Biochemist: What is the target?

Structural biologist: A GAF domain-containing protein from a Thiotrichaceae bacterium, possibly just one domain of it. The site combines helical surface, a short strand and nearby loops, and mixes charged and hydrophobic side chains.

Biochemist: The binder is a 117-residue nanobody, numbered sequentially rather than by an antibody scheme.

Target sequence: MLILQEITFLISNQASLQQVFKKSLEGIVKGVGFERAMLSLISPDRSHYSARLVLGERSSLLQDYFNFPINEEHDIFSKVLMEGSELLIEDISEAGWRQVTREDFLEKCGANSLIIASLRLGSKAIGFIYADNGVSHQPISAEQYRGFIQFVAQARLAIQVGAASRR

Starting nanobody: EVQLVESGGGLVQPGGSLRLSCAASGGTFSTYLWGWFRQAPGKEREFVAAIIERINLTAYADSVKGRFTISADNSKNTAYLQMNSLKPEDTAVYYCAKYSSSSGADWGQGTLVTVSS

In silico complex, binder last:
């Protein structure tokens, strides 16, 4: 709650998107209680996406892992990014999920579950926000899900406000 | 409580076609992933196809690529498998699986597909 109020204040005072994104990740980890969170952004030439901010215990694994060319045919993260959606994976080791996720994700990142939501300006993909419960493999609760969506909604608003102030 | 009912199985000649359906009822309606699996007598269950309808992402086993097409309509809580150019090797019980936001996988009881001359 308090972190959400701080983000609302930052948006009202036209703080940088970087400040708002950083506060959003803090809200997701420290407020909602996810173990890790990450912001990924699409490159200026729109050929790649990579982790730009990470927070939480062992979040360097996310920083190291998320640096990929965009590949809508074989990369679920690229599909979420480009389609403008959100996705919850409750157990990446389940037979169905193994068939559509990156083969090395569990080994390299250590998380069994994750939630991801795209960031857009109009039809233009900008990036995504990601959260998980790390190597503890705690399930993502309904409360965590709702809290994640609230902070993503504030980050999305900041993008729209930032765009409107550029004439 | 979630219930999945597969339908559309039956006997077909090699080269023929069948369309399987999987209808879900009960539980939550927030479906993230549908999967089709099959199990031939004396063999382990194997992956056939999967779809994440929300992002239009599909995956297929190599043995069915180009012959089978998975689709889904999450608003109707239903998945489909169009099976063309069927071969005797496709003979199996076909199971659908549904993955939602509130639980792990839910499985149907299966529908038998027999490809025989």
């Amino acid at each position: 709650m308090l972190i959400l109020q701080e983000i609302t204040f930052l948006i009202s005072n036209q703080a940088s998107l970087q400040q708002v994104f950083k506060k959003s990740l803090e809200g997701i980890v420290k407020g909602v209680g996810f173990e890790r969170a990450m912001l990924s952004l699409i490159s200026p030439d729109r050929s790649h996406y990579s982790a730009r901010l990470v927070l939480g215990e062992r979040s360097s694994l996310l920083q190291d892992y998320f640096n990929f060319p965009i590949n809508e045919e074989h990369d679920i993260f690229s599909k979420v990014l480009m389609e403008g959606s959100e996705l919850l994976i409750e157990d990446i080791s389940e037979a169905g999920w193994r068939q559509v996720t990156r083969e090395d994700f569990l080994e390299k990142c250590g998380a069994n579950s994750l939630i991801i939501a795209s960031l857009r300006l109009g039809s233009k993909a900008i990036g995504f926000i990601y959260a998980d419960n790390g190597v503890s493999h705690q399930p993502i609760s309904a409360e965590q899900y709702r809290g994640f969506i609230q902070f993503v909604a504030q980050a999305r608003l900041a993008i729209q406000v930032g765009a409107a102030s550029r004439r | 409580e979630v219930q999945l009912v597969e339908s559309g199985g039956g006997l077909v000649q090699p080269g023929g076609s069948l369309r399987l359906s999987c209808a879900a009822s009960g539980g939550t309606f927030s479906t993230y992933l549908w999967g089709w699996f099959r199990q031939a007598p004396g063999k382990e269950r194997e992956f056939v196809a999967a779809i994440i309808e929300r992002i239009n992402l599909t995956a297929y086993a190599d043995s069915v690529k180009g012959r089978f097409t998975i689709s889904a309509d999450n608003s109707k809580n239903t998945a489909y498998l169009q099976m063309n150019s069927l071969k005797p090797e496709d003979t199996a019980v076909y199971y659908c699986a549904k993955y939602s936001s509130s639980s792990g996988a839910d499985w149907g009881q299966g529908t038998l597909v027999t490809v025989s001359s």

Structural biologist: Every structure and outcome here comes from computation, not from experiment.

Biochemist: What does S102R do in the nanobody's CDR3?

Structural biologist: The modelled interaction gets weaker. S102 hydrogen-bonds through its backbone to target E90. Arginine might seem a natural partner for glutamate, but the variant has no reliable pose, so perhaps its bulk suits the loop poorly. We keep the starting sequence as the working design.

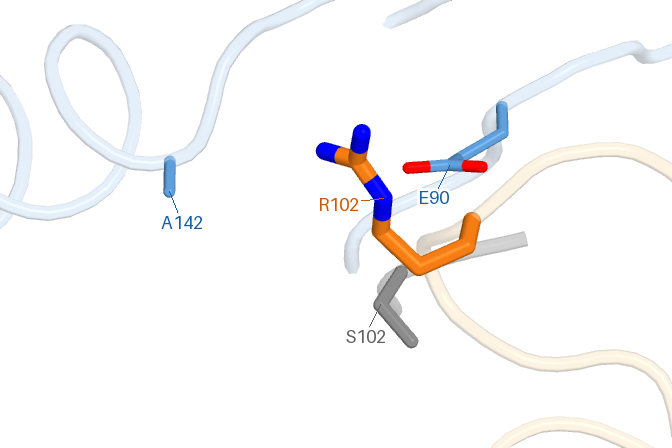
S102R near target E90 and A142, with the old side chain gray, the new one orange and target residues blue. Dashes in these pictures mark polar contacts in a single prediction; the text counts only contacts that most of the models share.

Biochemist: And R54N/S103R, across CDR2 and CDR3?

Structural biologist: That makes the modelled interaction much weaker. R54 hydrogen-bonds to the backbone of target E86, and the S103 backbone to target E90. Asparagine may be too short to replace arginine, but the new pose is uncertain and neither edit can be blamed separately.

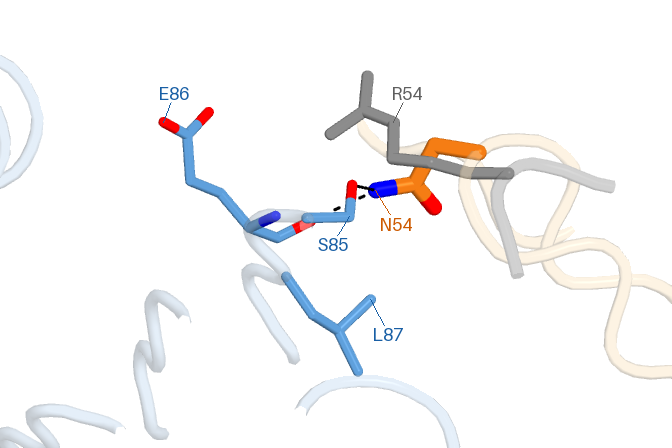
R54N beside target S85, E86 and L87.

Biochemist: What about I55V/A59V in CDR2?

Structural biologist: The modelled interaction weakens. I55 rests against target K79, V80 and E83, with a backbone hydrogen bond to K79, while A59 only grazes target Q99 and V100. Valine at 55 might fill that space less well, though no dependable pose shows it.

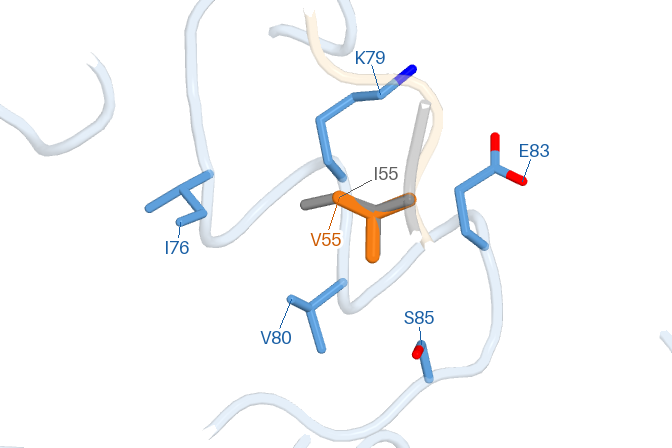
I55V among target I76, K79, V80, E83 and S85.

Biochemist: How does Y99W fare in CDR3?

Structural biologist: We get a far weaker modelled interaction. Y99 lies against target E94, G96 and W97 and hydrogen-bonds to the G96 backbone. Tryptophan gives no trustworthy pose. Since this is a lone edit, I infer that an aromatic ring is not enough, and tyrosine's shape or hydroxyl matters.

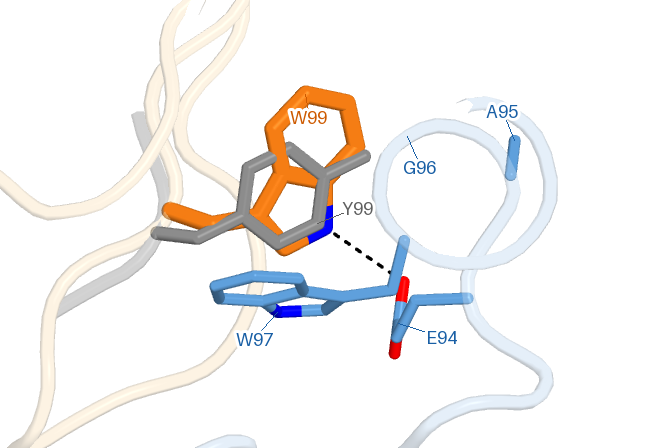
Y99W against target E94, A95, G96 and W97.

Biochemist: Take Y32T/L33V in CDR1.

Structural biologist: The modelled interaction becomes much weaker. Y32 covers target L87, L88 and W97, and L33 meets target G96, W97 and V100. Shortening both probably leaves this largely hydrophobic surface poorly covered, although the variant cannot be placed with confidence.

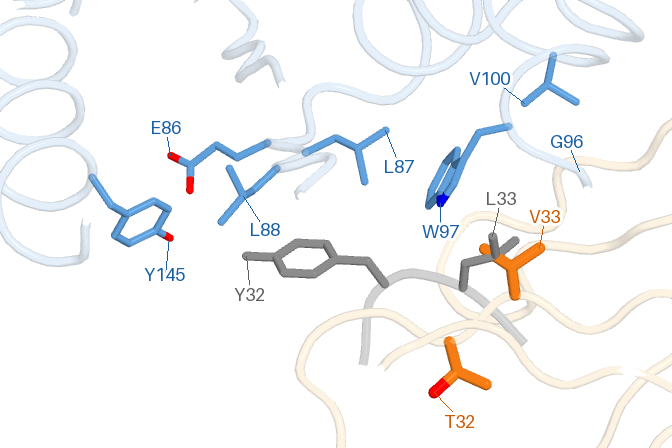
Y32T/L33V facing target L87, L88, G96, W97 and V100.

Biochemist: And Y32F/S102D?

Structural biologist: It weakens the modelled interaction sharply. Phenylalanine retains the ring that lies on target L87, L88 and W97, while aspartate brings negative charge to a position that bonds to target E90. Repulsion is plausible, but with an uncertain pose I cannot separate it from losing the hydroxyl.

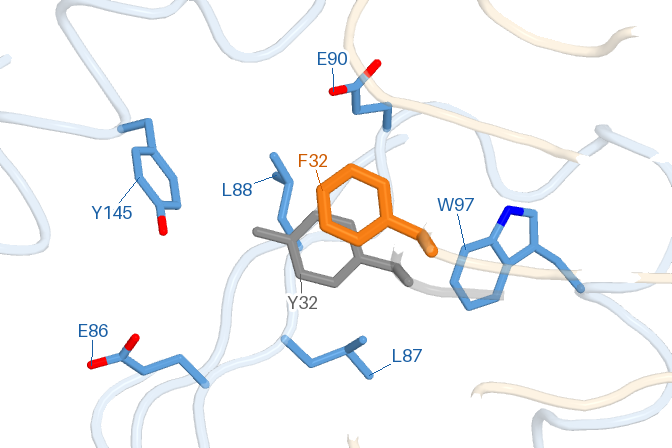
Y32F near target L87, L88, E90 and W97.

Biochemist: What happens with Y99L/S102P?

Structural biologist: The modelled interaction is far weaker, and no convincing pose emerges. Leucine cannot make tyrosine's hydrogen bond to target G96, and proline lacks the backbone NH that could donate to target E90. Either could hurt. The working design is still the starting one.

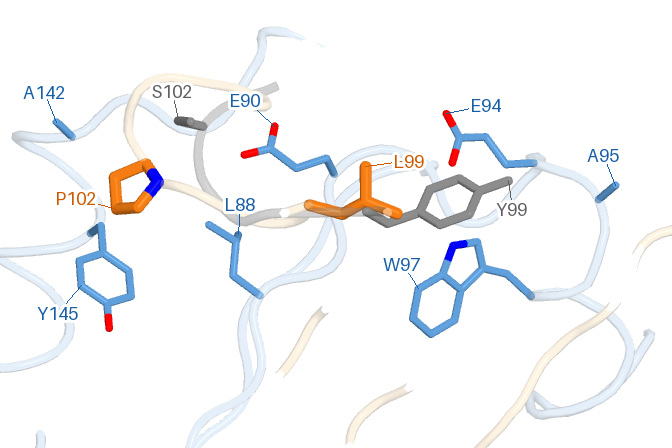
Y99L/S102P near target E90, E94, A95 and W97.

Biochemist: How about L57Y in CDR2?

Structural biologist: The modelled interaction gets stronger. Leucine touches target I76 and K79. Tyrosine keeps those, reaches target D75 and V100, and hydrogen-bonds to the backbone of D75 and I76. That longer, polar-tipped side chain apparently outweighs the packing lost between binder Y32 and target L87, and between binder I55 and target K79 and E83. L57Y enters the working design.

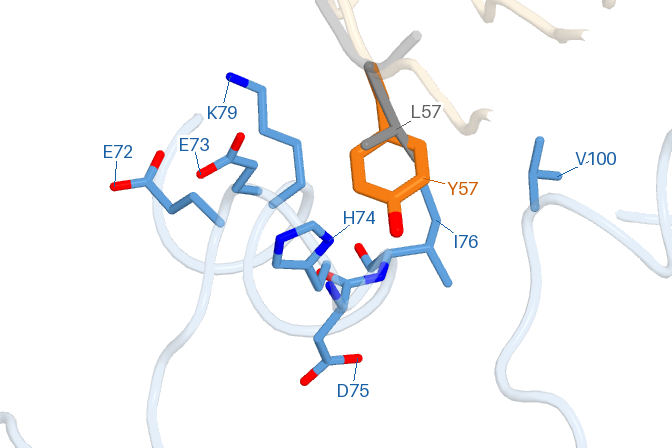
L57Y beside target D75, I76, K79 and V100.

Biochemist: On that background, what does S30R/S100G do?

Structural biologist: It strengthens the modelled interaction. Neither serine holds a steady target contact. In CDR1, R30 now lies on target L88 and forms a salt bridge with E90, while G100 in CDR3 just brushes E90. Binder T31 also gains packing on target W97, and I55 regains target K79. The charge pairing is an attractive explanation, but glycine may help by reshaping its loop. Both edits carry forward.

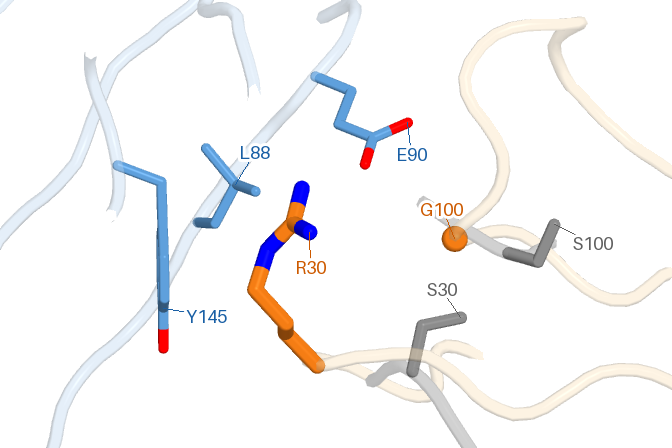
S30R/S100G near target L88, E90 and Y145.

Biochemist: What about F29S/Y57L?

Structural biologist: Here the modelled interaction is much weaker. Leucine at 57 keeps target I76, K79 and V100 but gives up D75 and the hydrogen bonds. New backbone bonds, from binder N56 to target K79 and binder S101 to target E90, do not compensate. Position 29 has no steady target contact either way, so any cost there may come through the shape of CDR1. Both edits are dropped.

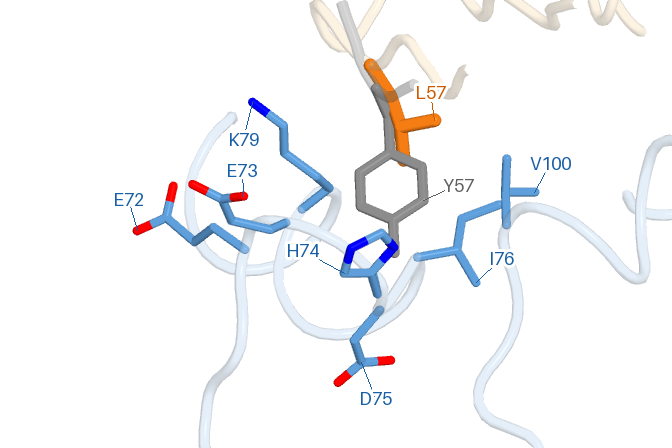
Y57L near target D75, I76, K79 and V100.

Biochemist: And I52D/A59V in CDR2?

Structural biologist: The modelled interaction weakens greatly. I52 nestles against target I76, L87 and W97, where burying a charged aspartate would probably be costly. A59 is only at the margin of target Q99 and V100. Still, the pose is unreliable, and A59V appears in an earlier weaker design too, so it may contribute.

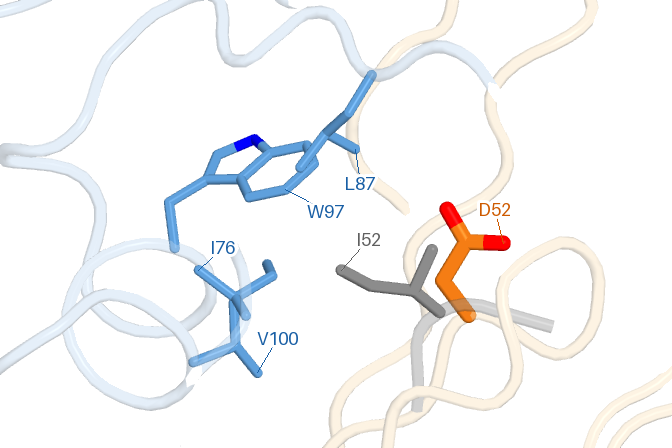
I52D laid onto the earlier design's pose, among target I76, L87, W97 and V100.

Biochemist: How does W34M/Y57L compare?

Structural biologist: The modelled interaction comes out stronger. Leucine again gives up tyrosine's hydrogen bonds and keeps target I76, K79 and V100. Position 34, in CDR1, has no steady target contact before or after. Binder T31 shifts from target W97 to L87 and hydrogen-bonds to the E86 backbone, while binder I55 gains target V80 and I52 loses target L87. Methionine may let CDR1 settle differently, though the contacts do not establish that. Because Y57L accompanies both a loss and a gain, its partner edit evidently matters. The working design takes both edits.

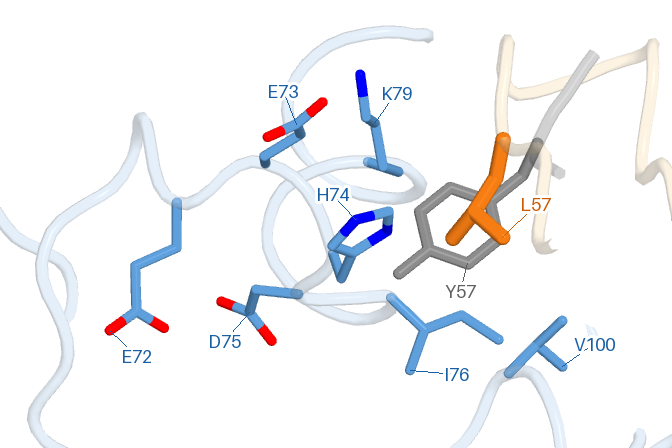
Y57L alongside target D75, I76, K79 and V100.

Biochemist: What does R30G/Y99F do?

Structural biologist: It leaves the modelled interaction far weaker. F99 keeps the packing on target E94, G96 and W97 but loses the hydrogen bond to G96. R30 by now only skims target L88, E90 and Y145, and glycine skims L88 and E90. Binder F29 gains target L88, E90 and A142, while binder T31, F37 and I55 lose their contacts with target E86, A95 and V80, respectively. Both the missing hydroxyl and that shift could matter.

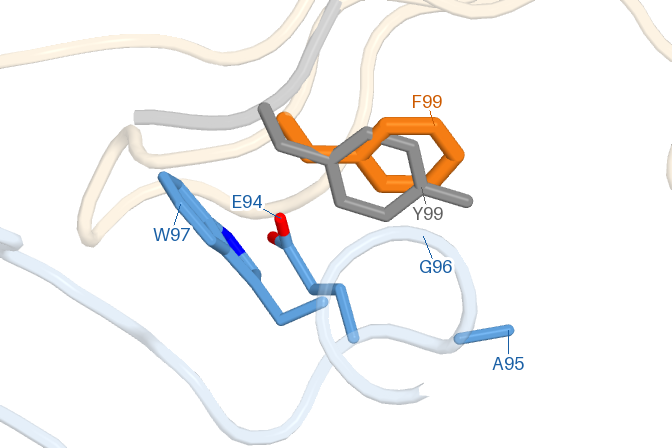
Y99F near target E94, A95, G96 and W97, with the old binder laid onto the new pose.

Biochemist: And Y99S/S101G in CDR3?

Structural biologist: A much weaker modelled interaction results, without a credible pose. Serine has a hydroxyl, but no ring to cover target E94, G96 and W97, and probably too little reach for tyrosine's hydrogen bond. S101 hardly meets target E90, though glycine there could loosen the loop.

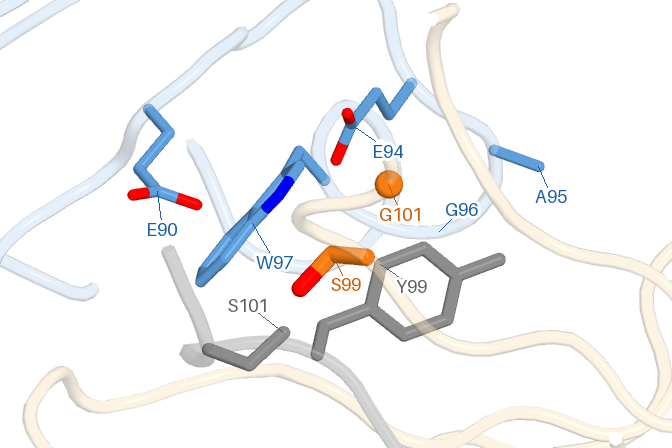
Y99S/S101G near target E90, E94, G96 and W97.

Biochemist: What about R30Y?

Structural biologist: The modelled interaction gets far weaker. Unlike the lightly touching arginine, tyrosine presses against target L88, I89 and E90 and hydrogen-bonds to the I140 backbone. Binder F29 gains target L88, S141 and A142. Yet binder T31, F37 and I55 again lose target E86, A95 and V80. Glycine at 30 comes with those same losses, suggesting that arginine helps preserve the overall seating, and that new local contacts need not make up for disturbing it.

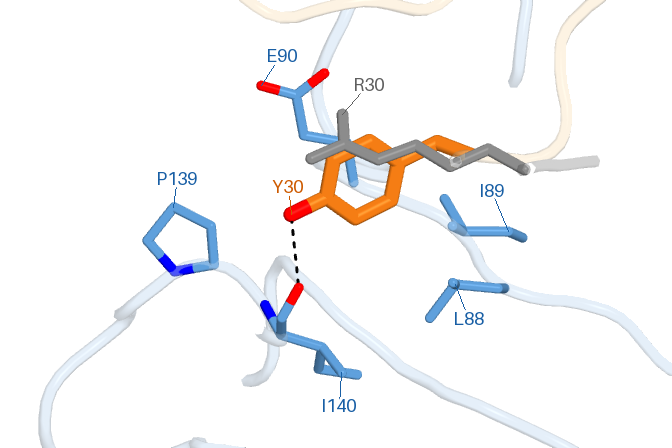
R30Y near target L88, I89, E90 and I140, with the old binder laid onto the new pose.

Biochemist: Which design is best overall?

Structural biologist: The one carrying S30R/W34M/S100G, with leucine restored at 57. Its modelled interaction is far stronger than the starting design's, and its interface is confidently predicted.

Final nanobody: EVQLVESGGGLVQPGGSLRLSCAASGGTFRTYLMGWFRQAPGKEREFVAAIIERINLTAYADSVKGRFTISADNSKNTAYLQMNSLKPEDTAVYYCAKYGSSSGADWGQGTLVTVSS

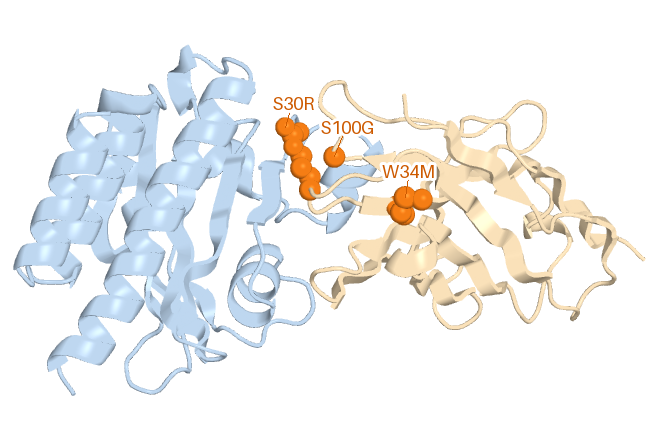
The whole final complex, with the target pale blue, the binder pale orange and side chains that differ from the start as orange spheres.

Biochemist: So what does this target want from a binder?

Structural biologist: The predictions favor hydrophobic cover around target W97 and V100, with hydrogen bonds to exposed backbone. Binder Y99 supplies both a ring and a bond to target G96, and L33 covers target G96, W97 and V100. In CDR2, aliphatic I55 and L57 spread over target I76, K79, V80, E83 and V100, while the N56 backbone bonds to K79. Tyrosine also suits 57 in an earlier background. Small, polar binder T31 bonds to target S85 and E86 and rests on L87. The framework aromatics F37 and F47 meet target A95 and Q99.

The predictions also favor keeping arginine at binder position 30, although its salt bridge does not persist. They disfavor replacing Y99 or putting arginine at 102. Less certainly, because those edits come in pairs, they argue against shrinking binder F29, Y32, L33, R54 or I55, and against aspartate at 52 or 102.